Target, a putative phage-related DNA-binding protein from Burkholderia latens: MHKHVATLPLNGISRWSQIAPFVGVSRETWRKRYLEGRAPQPIQLTQRCTVWRNEEVHRWLADPLGYRA

Starting nanobody: QVQLVESGGGSVQPGESLRLSCQASGRYGKGMSMAWYRQAPGKQRELVARISPSGKAEYGDSAWGRFTISRDNTRNTVYLQMTSLNVEDTAVYYCNGIFIDLGRPRELILYWGRGTQVTVSS

A model of the two together, with the target as the first chain:
Amino acid sequence: MHKHVATLPLNGISRWSQIAPFVGVSRETWRKRYLEGRAPQPIQLTQRCTVWRNEEVHRWLADPLGYRA
Amino acid sequence: QVQLVESGGGSVQPGESLRLSCQASGRYGKGMSMAWYRQAPGKQRELVARISPSGKAEYGDSAWGRFTISRDNTRNTVYLQMTSLNVEDTAVYYCNGIFIDLGRPRELILYWGRGTQVTVSS
Repeated sequence: MHKHVATLPLNGISRWSQIAPFVGVSRETWRKRYLEGRAPQPIQLTQRCTVWRNEEVHRWLADPLGYRA
Repeated sequence: QVQLVESGGGSVQPGESLRLSCQASGRYGKGMSMAWYRQAPGKQRELVARISPSGKAEYGDSAWGRFTISRDNTRNTVYLQMTSLNVEDTAVYYCNGIFIDLGRPRELILYWGRGTQVTVSS
């Protein structure tokens, strides 16, 4: 994978497919972390549509080990 | 734009050490986390180590206390010191980095390097 680039806006919401490249862990690991309050809390838009606030993902990326929900 | 260039890969025998380097160059507003990933043949890419802007490190399961990530902000370089290597560590190692763009609107941008091959064989 050469010159691969992805972006994440500062505001709004994003689905797992949009944040996964940035957070770099499996969805199961991400879920375990947000259940422990160590990753941004999910928002259920519908039964099958889970999103995260971009501001919280940015805050987590700035300090993953120190992040608290 | 940012370019990430990995170096330091090579062939070694089990039990030996290698130090990988990843140098960032280009234009960006602020550097955020940087990380090392690896992908072995036939396997999914996995996180090896990540380091925050303040220097706090997180390690994936594959590191098992054998690998150390560090960064030198004066050289815009992140390192992965690997010790006690074994054949399961054979993979292409990729650097990535997350940067705040200089443009409008400001956003996070993820860049990947080209990768460097590490081969451990007896």

The site spans the target's N-terminal stretch, H4 to L10, much of it strand, and a largely hydrophobic helical surface including P21, F22, H58 and L61. The nanobody's CDR3 runs along the strand, pairing backbone to backbone, while CDR1 and CDR2 face the helices. Numbering is sequential along each chain. All structures and binding outcomes here are computational estimates, and none has been measured.

Each candidate is compared with its parent, the best design so far, which stays in place unless a candidate improves on it.

What happens when the starting nanobody takes S33D/E58D/L108I/L110A?

Result: The predicted effect is negative, and the complex cannot be modelled reliably. In the parent, binder E58 forms a salt bridge with target R33, while L108 and L110 rest against hydrophobic target surface. Aspartate shortens the first side chain, isoleucine reshapes the second and alanine trims the third. Binder position 33 also gains a charge beside target L61. Any of these could be responsible.

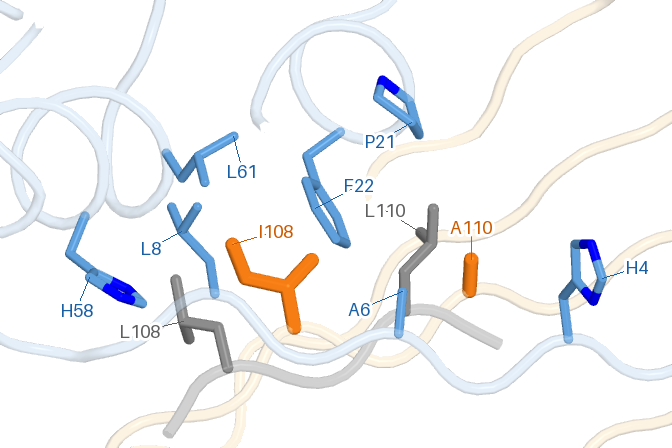
L108I and L110A near target L8, P21, F22 and H58, with old side chains gray, new ones orange and target residues blue. Here and below, any dashes link polar atoms that lie close in one sampled model; a bond that most other predictions lack is treated as absent in the text.

How does R106P fare in CDR3?

Result: Its predicted effect is negative. The parent's arginine only grazes target L10, yet with proline no dependable binding geometry emerges. So small a contact does not explain the loss; proline may restrict this parent's loop unfavorably.

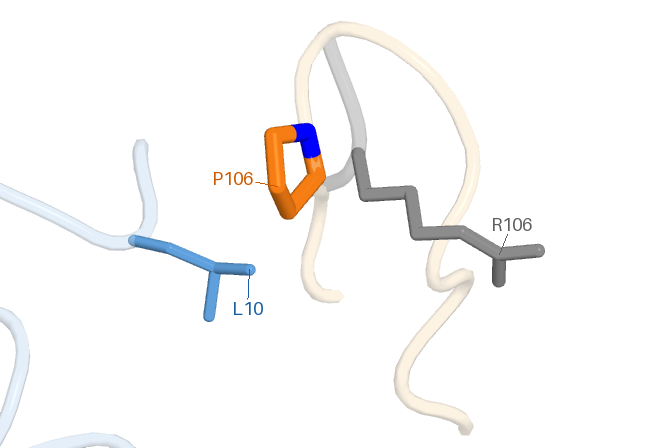
R106P beside target L10.

What does an aromatic ring do, in L110Y?

Result: The effect is predicted to be negative. Binder L110 hydrogen-bonds through its backbone to target A6 and lays its side chain against P21 and F22. The tyrosine version has no convincing placement, suggesting that a larger, rigid ring with a polar tip fits poorly here.

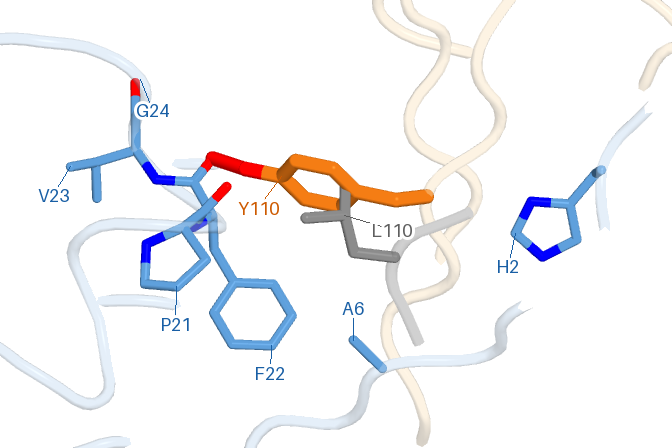
L110Y with target A6, P21 and F22.

And a positive charge, in L108R?

Result: This edit has a negative predicted effect and leaves the binding mode uncertain. Binder L108 pairs its backbone with target L8 and nestles against L8 and H58. Arginine probably brings too much length and charge to a spot suited to a compact, nonpolar group.

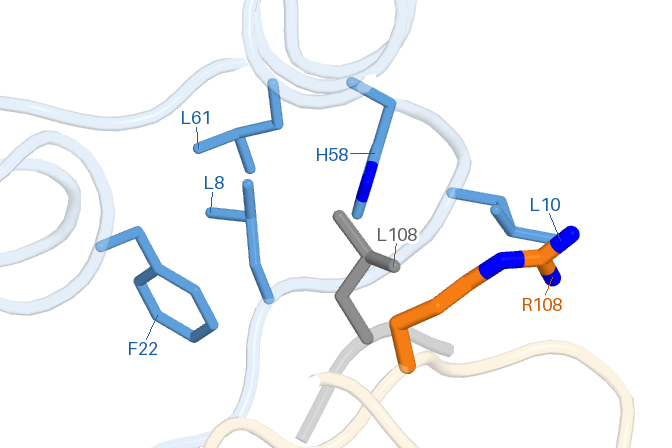
L108R among target L8, L10, F22, H58 and L61.

What follows from M32F/A57S/E58Y/I98L?

Result: The prediction is a negative effect, with no trustworthy model of the complex. Tyrosine cannot reproduce binder E58's salt bridge to target R33. The other edits alter M32 against target A62, A57 at the edge of L65, and I98 against F22 and L61, so the lost charge is only one possible cause.

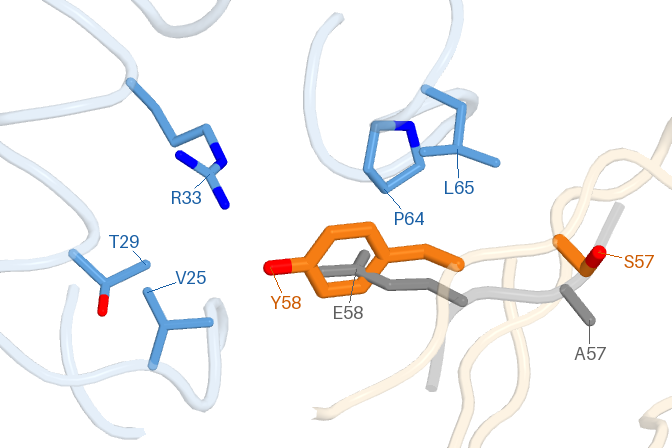
E58Y and A57S near target R33, P64 and L65.

How does a small polar side chain perform, in L110S?

Result: Negative is the predicted effect, and the nanobody finds no reliable position. Serine could still offer its backbone to target A6, but it cannot cover P21 and F22 as leucine does. Together with the tyrosine candidate, this suggests that both size and hydrophobic character matter.

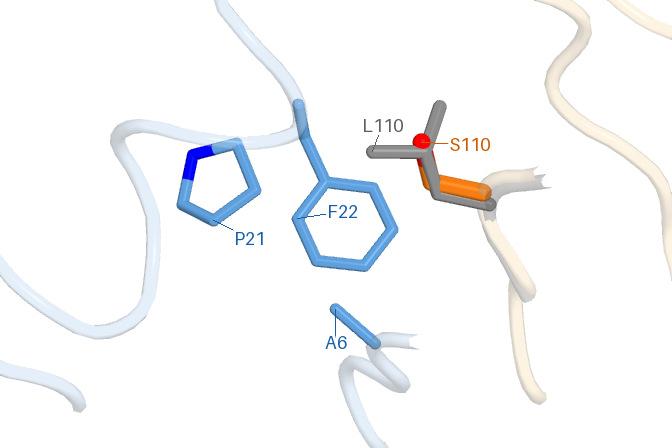
L110S beside target A6, P21 and F22.

What comes of S52T/I100V/E107S/I109V?

Result: The predicted effect is positive, and this candidate becomes the parent. Binder E107 lay against target T7 and P9, whereas serine lightly brushes T7 through L10. V109 keeps the contact with T7, T52 still skims A62 and P64, and V100 has no persistent partner. In the new model, binder R106 also makes a backbone hydrogen bond with target L10. Smaller side chains may let CDR3 settle along the strand, though no single edit can be credited.

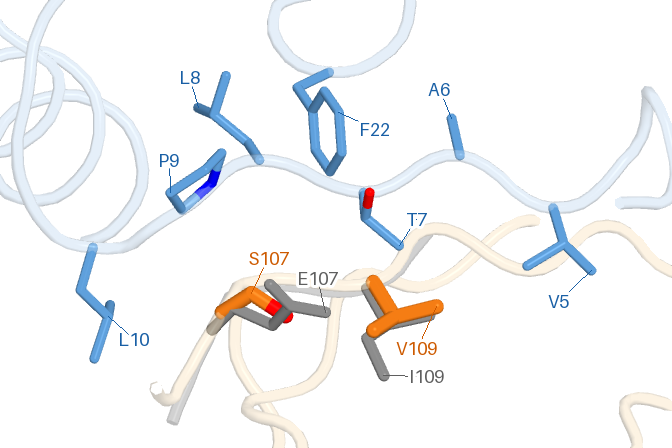
I109V and E107S along target residues V5 to L10.

Where does R50F/I98R/R106S/V109I take this parent?

Result: The predicted effect is strongly negative, with no credible docking. Phenylalanine cannot make binder R50's hydrogen bond to the backbone of target V23, and I98R puts a charge where isoleucine met F22 and L61. Both are plausible costs, but they are not separated from the edits facing target L10 and T7.

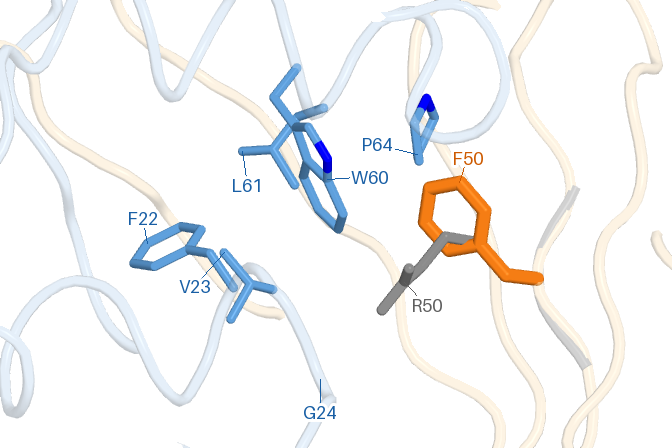
R50F near target V23, G24 and W60, with the variant laid onto the parent's pose.

What about exchanging one basic residue for another, in K56R?

Result: The predicted effect is neutral, so the parent stays. Arginine preserves lysine's salt bridge with target D63 and adds contact with L65, while binder W112 stops resting against target H4. Either basic side chain appears to serve about equally well.

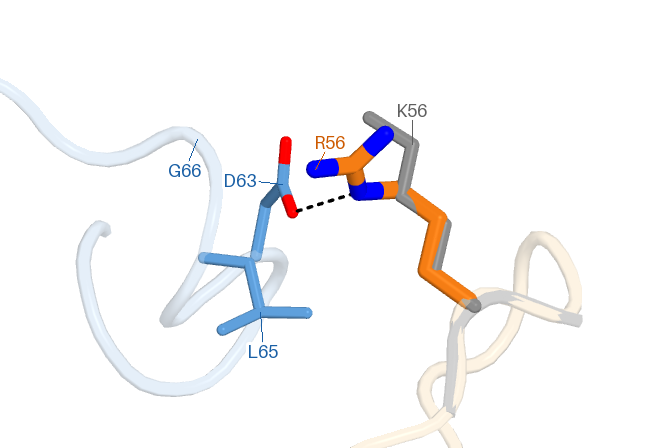
K56R near target D63, L65 and G66.

What does S33N do in CDR1?

Result: Here the predicted effect is strongly positive, and N33 is carried forward. Serine scarcely reached target L61, but asparagine sits against it and hydrogen-bonds to its backbone. The longer side chain probably brings an amide within reach of a carbonyl near the helix end. Because the edit is made alone, the gain belongs to it.

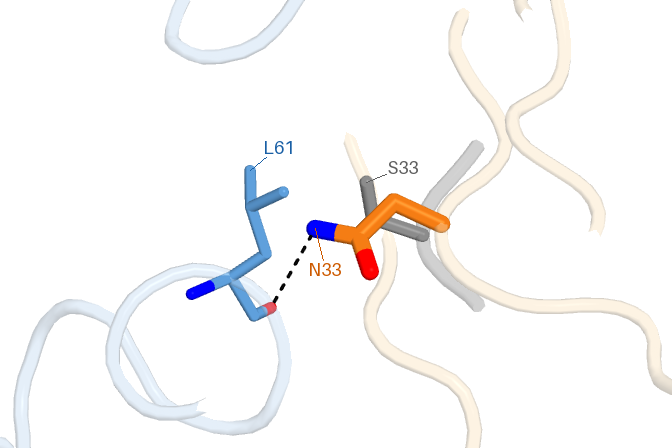
S33N beside target L61.

How does the new parent respond to R50F/K56A/E58R/S107D?

Result: A large negative effect is predicted, and the interface can no longer be placed with confidence. The edits remove the side chains that bond to target V23 and D63, put a positive charge near target R33, and add an acid beside L8 to L10. Their individual costs are unknown.

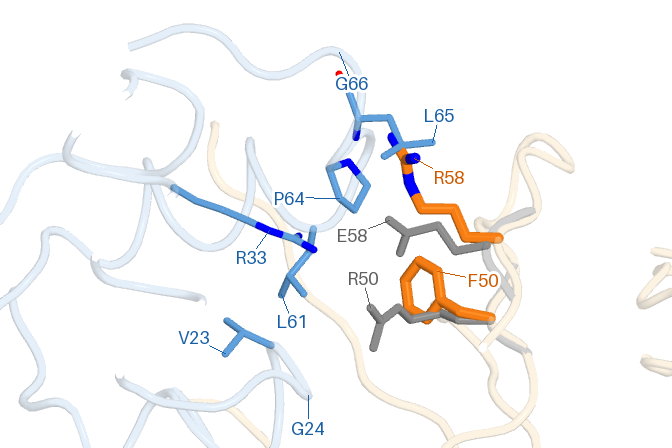
R50F and E58R near target V23, G24 and R33, with the variant laid onto the parent's pose.

What if the edits are E58R/V100F/R106K/S107T?

Result: The predicted effect is sharply negative, without a dependable bound structure. Binder E58 is only marginally in contact with target R33 in this parent, but arginine there could repel it. The other edits all lie near target L10, where the added bulk of F100 and T107 might crowd the loop.

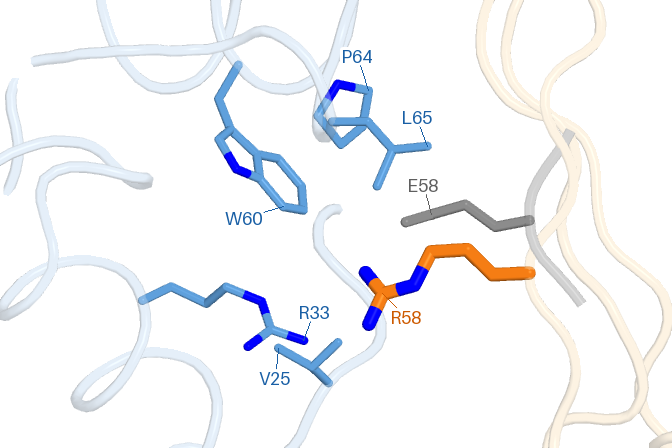
E58R near target R33, W60 and L65.

What is the effect of N33T/K56R/A57T/L110D?

Result: It is predicted to be very negative, and no clear binding mode remains. L110D sets a carboxylate against nonpolar target P21 and F22, a likely penalty. The candidate also replaces the asparagine bonded to target L61 and enlarges A57 near L65. K56R, neutral earlier, is a weaker suspect.

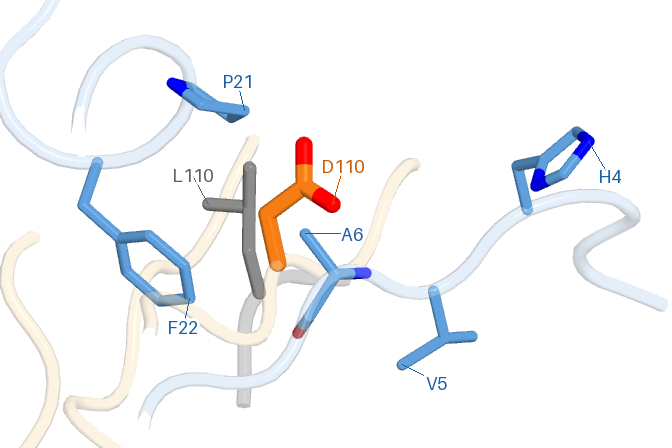
L110D near target A6, P21 and F22, with the variant laid onto the parent's pose.

How does N33T/R106P/S107R/L110M compare?

Result: The predicted effect is markedly negative, although many contacts survive. Binder T33 keeps the hydrogen bond to target L61 but loses the snug fit against it. P106 touches L10 without the backbone bond, R107 leans on T7, and K56 loses its close fit to D63. M110 retains leucine's contacts with A6, P21 and F22. Several small losses may add up, and methionine cannot be judged separately.

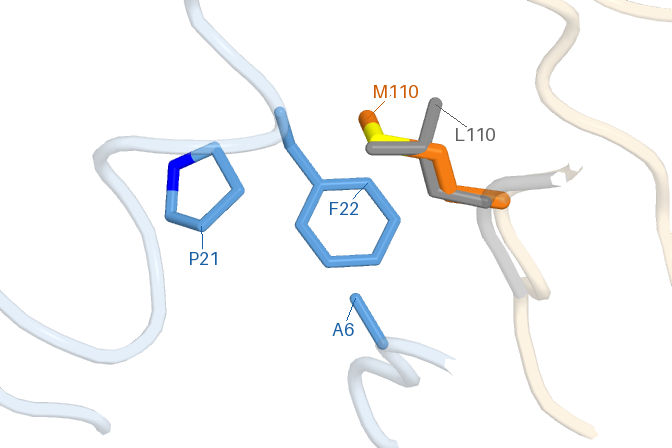
L110M with target A6, P21 and F22.

What happens with K56R/S107V/L108F/L110F?

Result: A strongly negative effect is predicted, with the nanobody's placement in doubt. Binder L108 now fits among target L8, L10, F22 and H58, and L110 touches F22 too. Two phenylalanines may overfill this shared surface, though valine at 107 could also contribute.

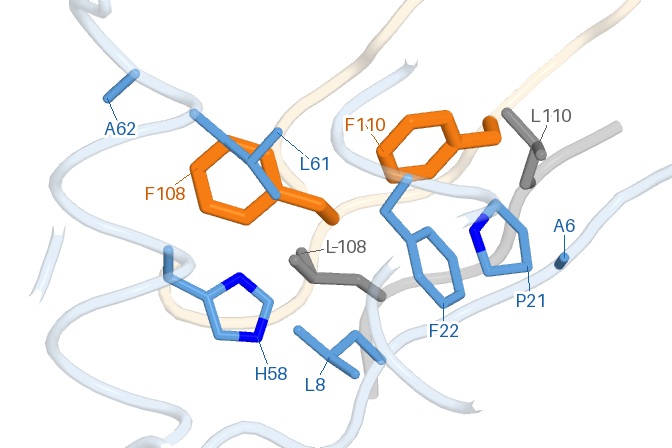
L108F and L110F near target L8, P21, F22 and H58.

And with T52S/R106L/L108V/Y111R?

Result: This set has a large negative predicted effect and yields no reliable complex. Valine may be too short to fill L108's place. The candidate also trims T52 against target P64, changes the residue at L10, and replaces the ring lying on V5 with a charged chain, so the cause remains open.

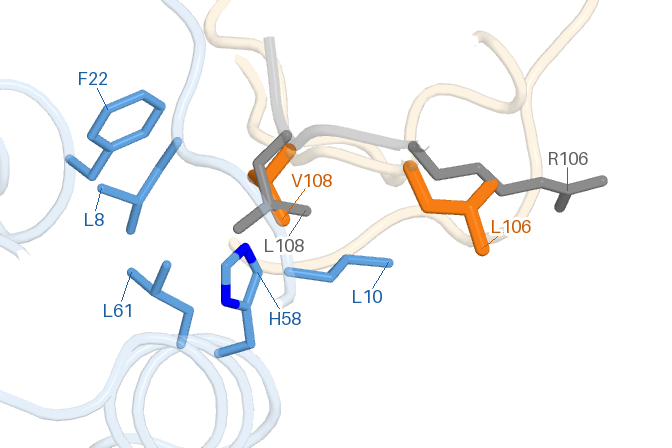
L108V and R106L near target L8, L10, F22 and H58.

What does G29F/K56G/F99I/R106P bring?

Result: The predicted effect is positive, and all four edits are kept. Binder P106 maintains both the backbone bond and the close contact with target L10. G56 gives up the salt bridge to D63, and F29 and I99 have no lasting target contact. Elsewhere, binder Y37 gains contact with target G24 and W112 a backbone bond to H4, while N33 sits less closely against L61. The edited residues gain no contacts, so the benefit may come through loop shape. Proline was unfavorable alone in the starting design, which suggests that its effect depends on its surroundings.

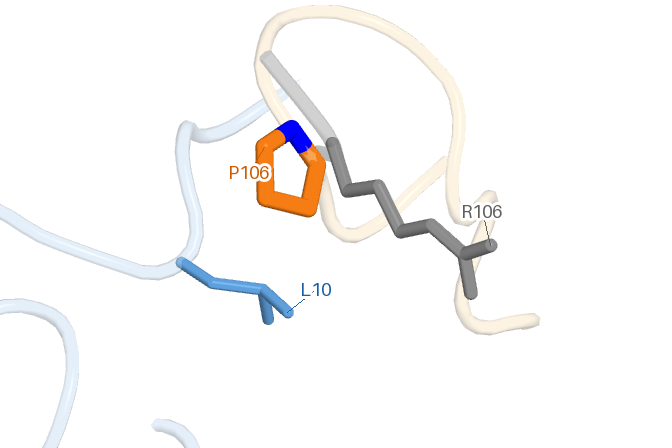
R106P next to target L10.

This candidate is the best overall, carrying G29F/S33N/S52T/K56G/F99I/I100V/R106P/E107S/I109V. Its predicted binding is far better than the start's, though the modelled interface is only moderately confident.

Final nanobody: QVQLVESGGGSVQPGESLRLSCQASGRYFKGMNMAWYRQAPGKQRELVARITPSGGAEYGDSAWGRFTISRDNTRNTVYLQMTSLNVEDTAVYYCNGIIVDLGRPPSLVLYWGRGTQVTVSS

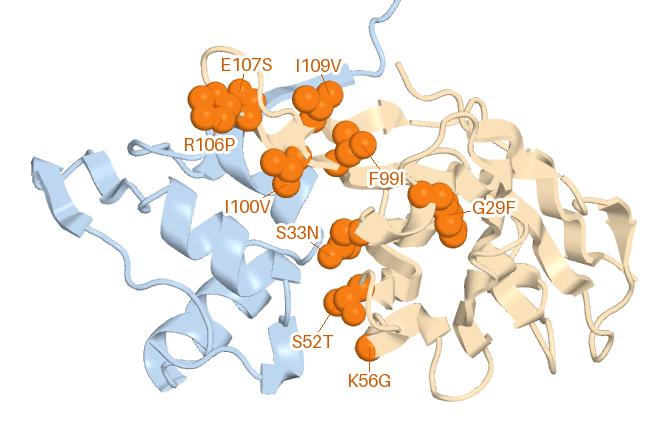
The whole final complex, with the target pale blue, the binder pale orange and side chains that differ from the start as orange spheres.

What does this target want from a binder? The predictions favor a CDR3 that extends its strand, with binder positions 106, 108, 110 and 112 bonding backbone to backbone with target L10, L8, A6 and H4. They favor leucine at 108 and 110 to cover the surface around target F22, supported by nonpolar I98. Between these anchors, the best design has small S107, and V109 and Y111 against target T7 and V5.

On the helical side, the predictions favor asparagine at binder position 33 to reach the backbone of target L61. Binder R50, bonded to target V23, and E58, paired with target R33, seem worth keeping, though neither is tested alone. The salt bridge to target D63 appears dispensable.

The changes to avoid, on these predictions, are charged, aromatic or undersized replacements for the two leucines, and probably a positive charge facing target R33. Proline at binder position 106 is favored only alongside the edits that accompany it in the best design.